A methionine stands on the first helix of the target, a glucosamine/galactosamine-6-phosphate isomerase domain-containing protein from Lachnospiraceae, offering a greasy surface among polar neighbours. The rest of the binding site takes in the target's opening strand and its C-terminal tail.

Target sequence: MRLIKVKDYNEMTDMLLQYFINQVTKKSDSVLSFTTGATTKRFLTRFAEVINTGLDISNCTFLNLDEYVGKRNMPYSVHSFMHTYLYNRINIKPKNIFGLDAQASDQDEELKRYELILQRHERDIQFLGLGTNGHIGANEPGTPFDSKLFIADSCISTMEATKKLFQLKDSEVPSQMYTMGFQEIMAAKCVILAASGISKAEAVKKVVEGDISEAIPASILKKHGNFIFIIDEAAGSLLKEREVFGSYN

Starting minibinder, 64 residues: MIVIYIDYEGMNAEEKEAAALFIVDVLRWFPDSEFRLRFRRNGDDDDDDDEFLELFQRVRRRLR

Predicted complex (target, then binder):
């Protein structure tokens, strides 16, 4: 695990941008998998700006981590979010954009369809947000670490976070998601986890300082050979720290 | 301020060099930022921390 703590949400976004820019620069046909949420919103808009100023993503493949089960084109839809903040903002389109269909008429066929896409397109970066309960994608606490692509039920805390983020009525809150399982997440060449704000501090502490446990889904990422965890000061506020060697310029 | 947490317990020499390269990359991307290294381990042997810092300085000089 490579843990970086920065001042705030904006500096976390700057750090994330450098990792993605560096990846595309090294490998012009990079496969980049994105997540949605408050943590990633500014990153996505800033990444679109970087693309529009000359970063060549025309040979890249862009993938979505998950998608809500339900009606298409909702404000909370991963499809809608990704198009609003990235895919519709870029002047040059990637070679491929792949995502899950929220309203697939046959859910088992949709799972098979996306599984084949993930097999054909080995991810260079899997981007993840950290849930307040430690979830990644829609892998809620207690999800087996051998899980593959599936339809997950959301915990109450996850549903309340979605309700707050998108200002939903109780009747509008989705309760299920298509998600990459731990096996697909861990198969990426690089995993980047981001967390911002005080509401993440307990989950950050449990991941960084705790044991690997299915009770803390993101804790499995510590077994990944190329795991980067980027946090701000508020999200890192509960970490136990040792005195360090001096400052470096 | 950028704080980089180092947990090299159980790492081999190749893994330690990869961790040092990671730090060098961050330094290159943010040359105007102040940096601190924090050690995240259950051990209390400061000599291992000094050995890692020496490795990091060698990697940094090699890639300048």
């Amino acid at each position: 695990m490579r843990l970086i703590k920065v001042k705030d949400y904006n500096e976390m976004t700057d750090m994330l941008l450098q990792y993605f820019i560096n990846q595309v620069t090294k490998k012009s046909d990079s496969v980049l998998s994105f997540t949605t949420g408050a943590t990633t919103k500014r990153f996505l808009t800033r990444f679109a700006e970087v693309i529009n100023t000359g970063l060549d993503i025309s040979n890249c493949t862009f993938l979505n981590l998950d998608e809500y089960v339900g009606k298409r084109n909702m404000p909370y839809s991963v499809h809608s979010f990704m198009h609003t903040y990235l895919y519709n903002r870029i002047n040059i389109k990637p070679k491929n954009i792949f995502g899950l269909d929220a309203q697939a008429s046959d859910q088992d066929e949709e799972l098979k369809r996306y599984e084949l896409i993930l097999q054909r397109h080995e991810r260079d970066i899997q981007f993840l947000g950290l849930g307040t309960n430690g979830h990644i994608g829609a892998n809620e606490p207690g999800t087996p670490f051998d899980s593959k692509l599936f339809i997950a039920d959301s915990c109450i805390s996850t549903m309340e976070a979605t309700k707050k983020l998108f200002q939903l009525k109780d009747s509008e809150v989705p309760s299920q998601m298509y998600t990459m399982g731990f096996q697909e997440i861990m198969a990426a060449k690089c995993v980047i986890l981001a967390a911002s704000g005080i509401s993440k501090a307990e989950a950050v502490k449990k991941v960084v300082e705790g044991d690997i446990s299915e009770a803390i889904p993101a804790s499995i990422l510590k077994k990944h050979g190329n795991f980067i965890f980027i946090i701000d000061e508020a999200a890192g506020s509960l970490l136990k720290e040792r005195e360090v060697f001096g400052s470096y310029n | 301020m950028i704080v980089i947490y180092i947990d090299y317990e159980g790492m081999n020499a190749e893994e330690k060099e990869a961790a040092a390269l990671f730090i060098v990359d961050v330094l290159r991307w943010f040359p105007d930022s102040e940096f601190r290294l924090r050690f995240r381990r259950n051990g209390d042997d400061d000599d291992d921390d000094d050995e890692f810092l020496e490795l990091f300085q060698r990697v940094r000089r090699r890639l300048r």

That methionine is the target's M15. The binder's first helix lays F22, V26, W29 and F30 over it and its surroundings, the first strand pairs with target L3 and K5, and the second strand meets the tail. Every structure and change in binding here is computed from predicted interfaces, not measured. Each variant is made from, and compared with, the best design so far, called the incumbent.

What does A18->S/D49->N do? Predicted affinity is essentially unchanged, so the starting design stays. On the binder's first helix, serine turns a faint contact with target R2 into a hydrogen bond, while loop position 49 has no steady partner either way. An extra hydrogen bond need not make a better interface.

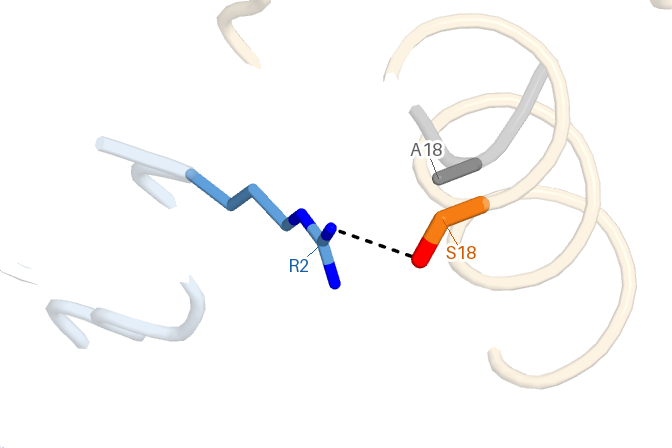
A18->S beside target R2, with the old side chain gray, the new one orange and the target blue. Throughout, dashed lines are the polar contacts of just the one model drawn; a bond that most other predictions lack is treated as absent in the text.

How does A18->I/E34->V/L37->Y fare? Its predicted affinity is lower. Binder positions 18 and 34 remain marginal, but on the second strand, tyrosine lies against target G246 where leucine met Y248. Binder Y5 also loses its hydrogen bonds to target K5 and E241. These losses may outweigh the gains, which include a backbone bond from binder D7 to target M1.

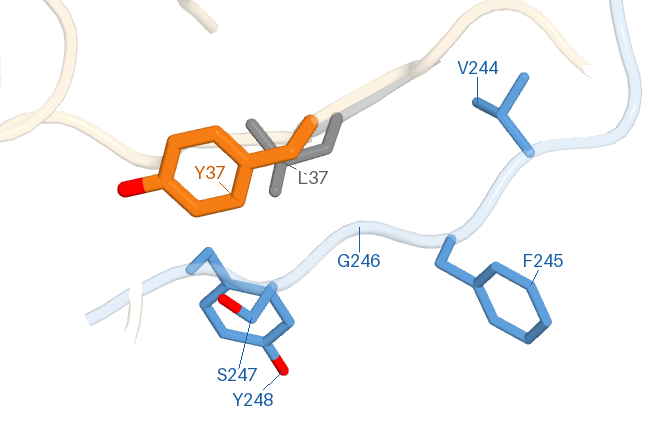
L37->Y with target residues V244 through Y248.

What about I2->V/Y5->F/F35->N? Predicted affinity is lower here too. In the first strand, valine still reaches target M15, but phenylalanine lacks the hydroxyl for bonding to target K5 and E241. In the second, N35 gives up both packing and a backbone bond with target Y248. Either loss could be responsible.

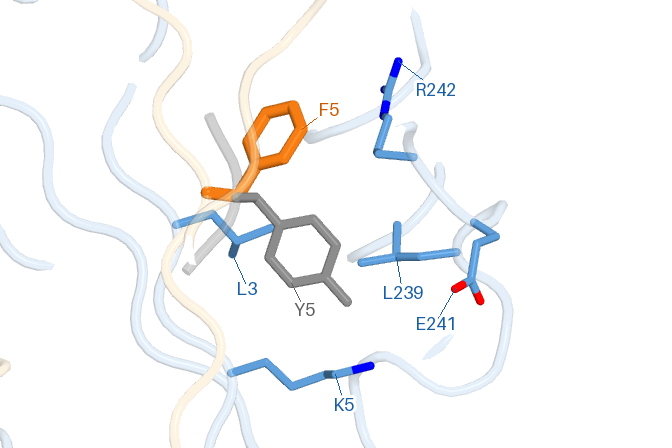
Y5->F near target L3, K5, E241 and R242.

Does M1->E/D50->E make a difference? Predicted affinity holds about level, and neither mutation is kept. The binder's first residue only grazes target K5, V6 and K7, and position 50, on the second helix, makes no lasting contact. Both seem too peripheral for these changes to matter.

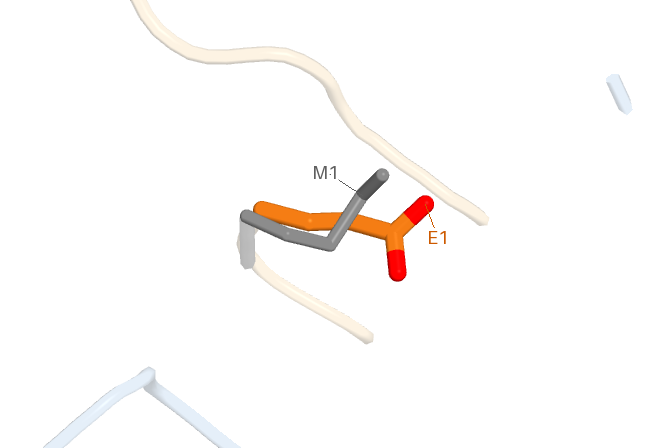
M1->E, with no target residue close enough to draw.

What comes of Y5->I/F22->M/R38->I? Predicted affinity is higher, and this variant becomes the incumbent. Binder I5 keeps the backbone bond to target L3 and trades K5 and E241 for packing against R242. On the helix, M22 still covers target R2 and Y19. On the second strand, I38 gives up a salt bridge to target E241 and rests along R242, E243 and V244.

The binder's first strand also engages more fully: I2 meets target V6, I6 meets target R2, and D7 bonds to the backbone of target M1. Isoleucine's preference for strands may help, though no single mutation can take the credit.

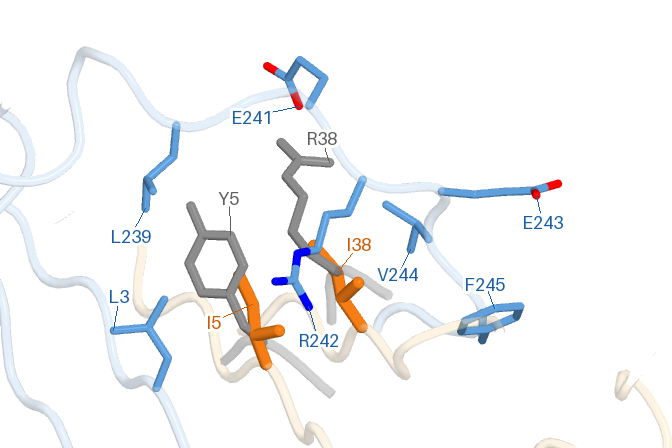
Y5->I/R38->I with target L3 and E241 through F245.

How does the helix take V26->K/F30->Y? Predicted affinity is far lower, and the binder can no longer be placed reliably. Binder V26 had covered target M15, while F30, just past the helix, had touched D14, M15 and Q18. Burying a lysine's charge against methionine is a plausible problem, although the added hydroxyl may contribute.

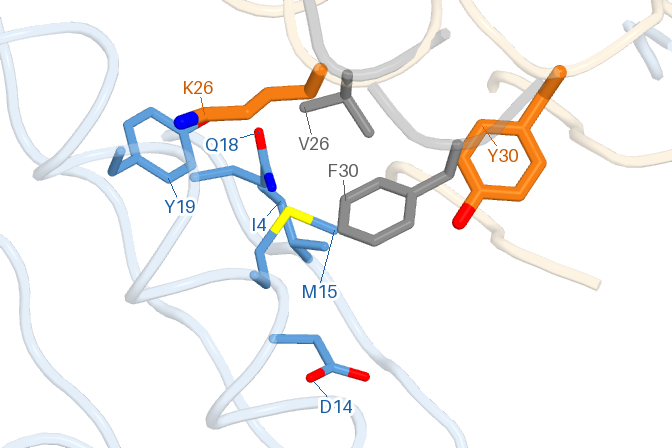
V26->K/F30->Y laid onto the earlier design's pose, near target D14, M15, Q18 and Y19.

And W29->S/D49->L? The result is much lower predicted affinity, with no dependable docking arrangement. Binder W29 had spread across Q18, Y19 and N22 on the target helix, a surface serine is too small to cover. Since D49 only brushed target F245, the missing tryptophan is the likelier cause.

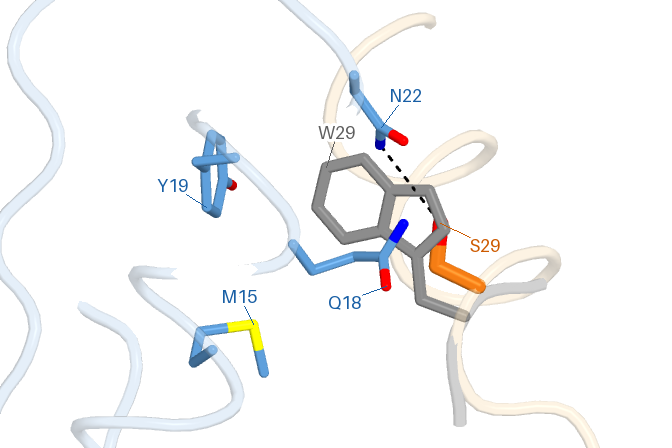
W29->S facing target M15, Q18, Y19 and N22.

What happens with M11->K/L37->W? This pair has lower predicted affinity. Lysine in the binder's loop hardly meets the target, and tryptophan shifts the packing at position 37 from target Y248 to G246 and S247, adding a backbone bond to F245. Meanwhile binder I2, I5 and I6 each lose some packing, suggesting that gains along the tail come at the first strand's expense.

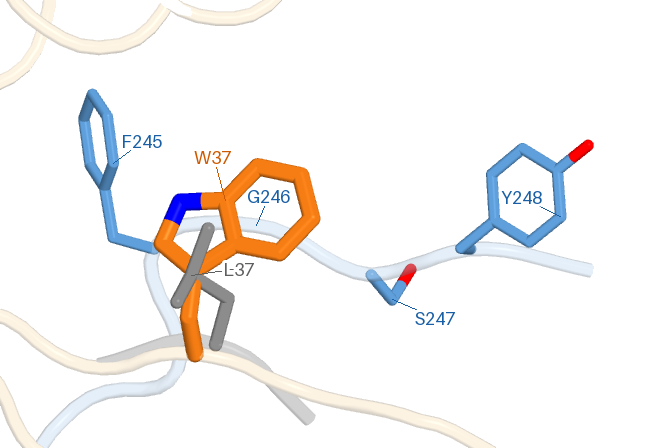
L37->W alongside target F245 through Y248.

Where does V3->H/A19->Y lead? It leads to lower predicted affinity. Both positions keep their partners, strand residue 3 with target K5 and helix residue 19 with target R2. Nearby, however, binder I5 loses target R242, I6 loses R2, and D7 loses its backbone bond to M1. The bulkier rings may nudge the strand out of place.

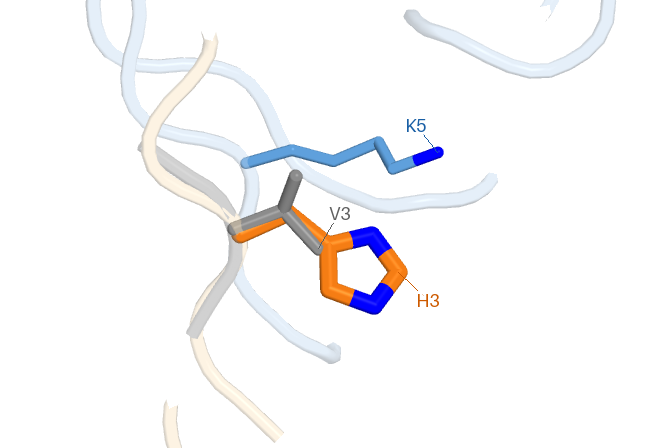
V3->H next to target K5.

What is the effect of E15->L/M22->R/V26->D? Predicted affinity is far lower, and the modelled complex is too uncertain to read. Of these helix residues, E15 was peripheral, but M22 lay against target R2 and Y19, and V26 against M15. Arginine would bring a like charge toward R2, and aspartate would put a charge on a greasy patch, both probably costly.

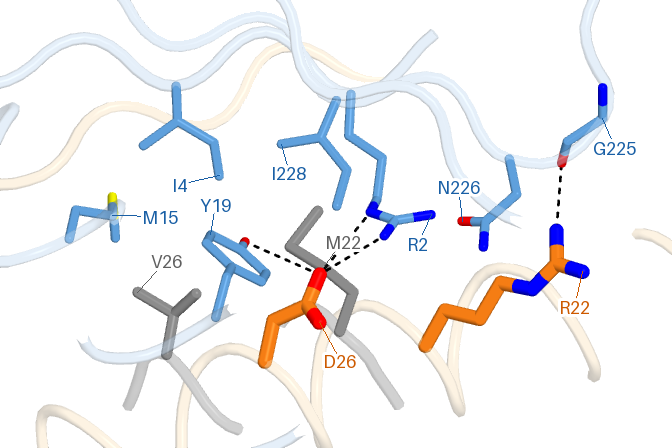
M22->R/V26->D among target R2, I4, M15 and Y19.

How about F30->V/I38->L? Although both mutations stay hydrophobic, predicted affinity is much lower and no trustworthy binding geometry emerges. Valine probably cannot span target D14, M15 and Q18 as the ring did, and leucine's different branching may fit less well along target R242 to V244. The two effects cannot be separated.

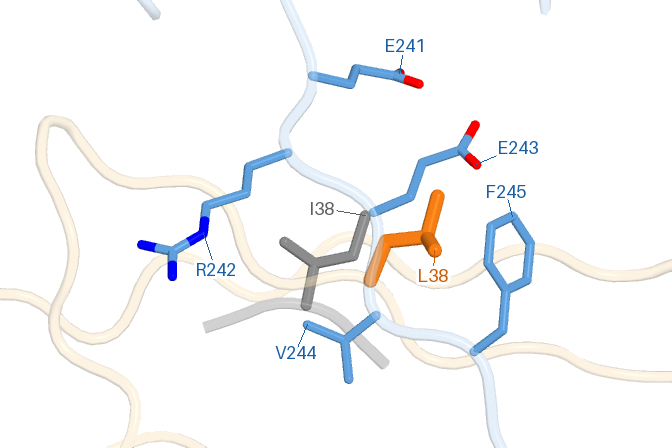
I38->L with target E241 through F245.

What does A18->S/L53->W bring? It brings higher predicted affinity, and both mutations join the incumbent. On the binder's second helix, leucine had only skimmed target Y248, whereas tryptophan settles against F245. Binder S18 hydrogen-bonds to target R2, and binder R60 to target Y248. The serine made no evident difference earlier, which points toward the new aromatic contact, but that test had a different background and partner mutation.

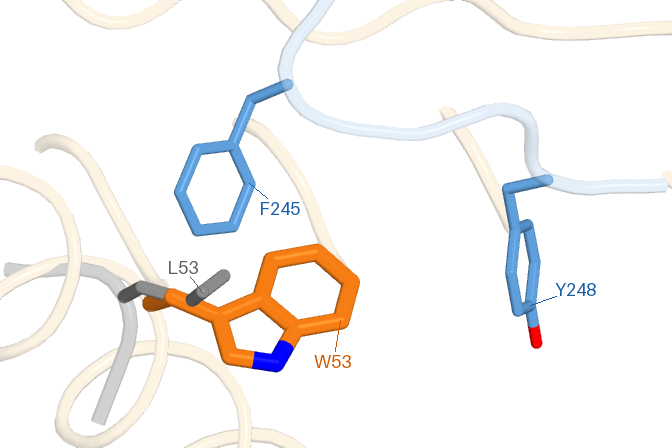
L53->W near target F245 and Y248.

How does the binder respond to M1->L/I6->R? Its predicted affinity is far lower. Position 1 remains on the fringe. In the first strand, arginine bonds to the backbone of target M1, but replaces packing against target R2 with a nearby positive charge, and binder A19 loses R2 as well. Repulsion between the arginines is a reasonable explanation.

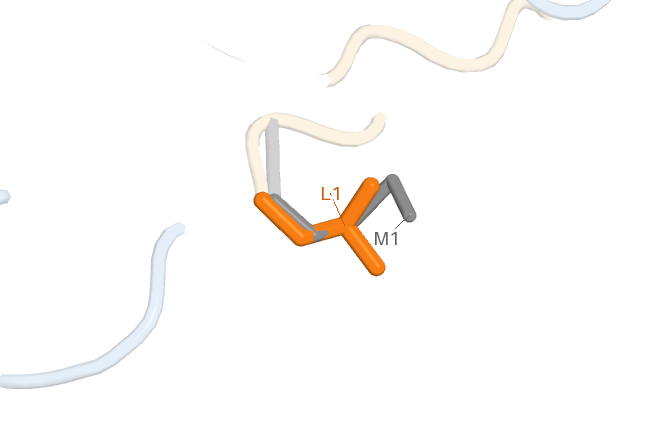
M1->L, with no target residue near enough to be shown.

What follows from V3->L/W29->Q? Predicted affinity is sharply lower, with no clear placement for the binder. V3 had paired with target K5, and leucine may suit that strand less well. Still, both variants that replace W29 fare badly, suggesting that target Q18, Y19 and N22 favor a broad ring over a smaller polar group.

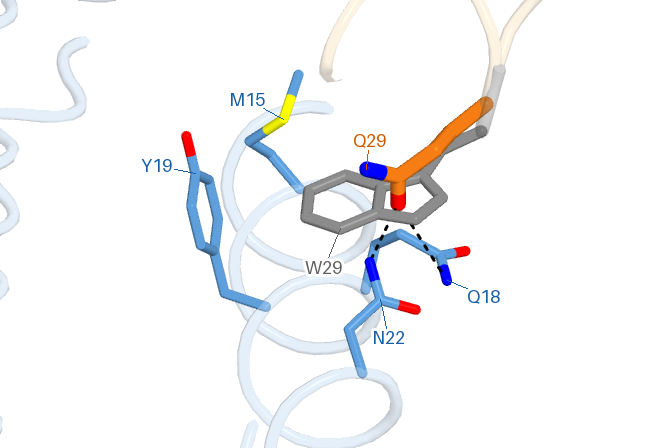
W29->Q opposite target M15, Q18, Y19 and N22.

Does M11->K/F39->D change the picture? Predicted affinity comes out far lower. On the second strand, aspartate still touches target F245, but a carboxylate is probably a poor substitute for a ring there. Binder K11 merely brushes target H224 and G225, while binder I6 and S18 both lose their hold on target R2.

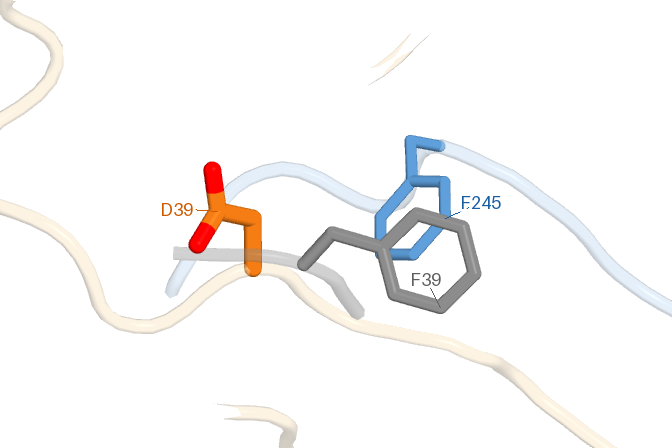
F39->D beside target F245.

What of M11->Y/L27->M? Predicted affinity is higher, making this the incumbent. Where the loop's methionine made only glancing contact, Y11 hydrogen-bonds to the backbone of target M1 and leans on G225. Binder S18 adds a backbone hydrogen bond with target R2. Helix residue M27 has no steady contact, and binder F35 and L37 lose backbone bonds to the tail. The tyrosine plausibly compensates, though it is not tested alone.

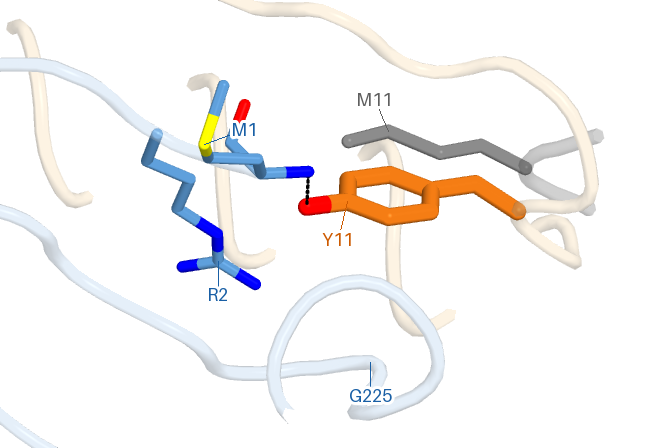
M11->Y with target M1, R2 and G225.

How does E34->K/F35->Y compare? Predicted affinity is about the same, so the incumbent stands. Loop position 34 has no stable partner with either charge, and Y35 on the second strand only skirts target Y248 and N249. Binder W29 picks up target M15 without evident benefit.

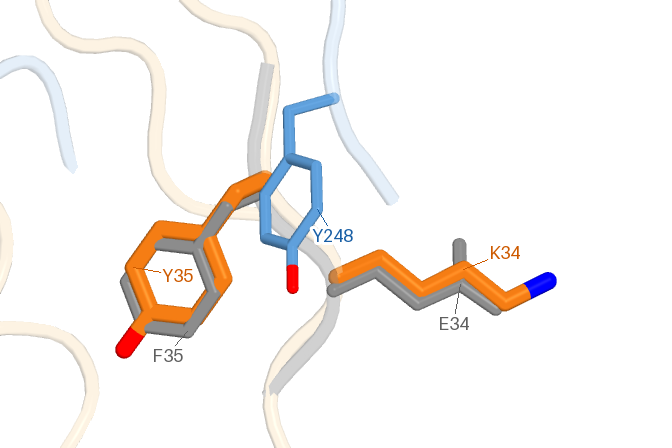
E34->K/F35->Y near target Y248.

The best design overall carries Y5->I/M11->Y/A18->S/F22->M/L27->M/R38->I/L53->W. Its predicted affinity is far higher than the starting design's, and its interface is modelled with confidence.

Final sequence: MIVIIIDYEGYNAEEKESAALMIVDVMRWFPDSEFRLIFRRNGDDDDDDDEFWELFQRVRRRLR

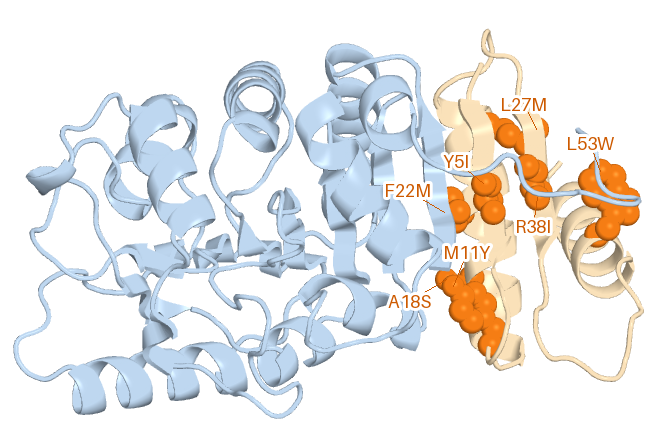
The whole final complex, with the target pale blue, the binder pale orange and side chains that differ from the start as orange spheres.

The predictions favor, above all, a hydrophobic face against the target's first helix: an uncharged side chain such as methionine at binder position 22, valine at 26 over target M15, and large rings at 29 and 30 covering the stretch from target D14 to N22. Beside it, they favor a strand whose positions 3, 5 and 7 pair with the backbone of target K5, L3 and M1, with valine or isoleucine at 2, 3, 5 and 6.

Around target R2, the preferred arrangement is neutral packing from binder I6, A19 and M22, a hydrogen bond from S18, and Y11 reaching to target M1 and G225. Toward the tail, isoleucine at 38 and aromatics at 39 and 53 accompany higher predicted affinity, though of these only I38 keeps a clear contact in the final model. The things to avoid, inferred mostly from combined mutations, are charges at binder positions 22, 26 and 39, a positive side chain beside target R2, smaller residues at 29 or 30, and bulky rings at 3, 19 or 37.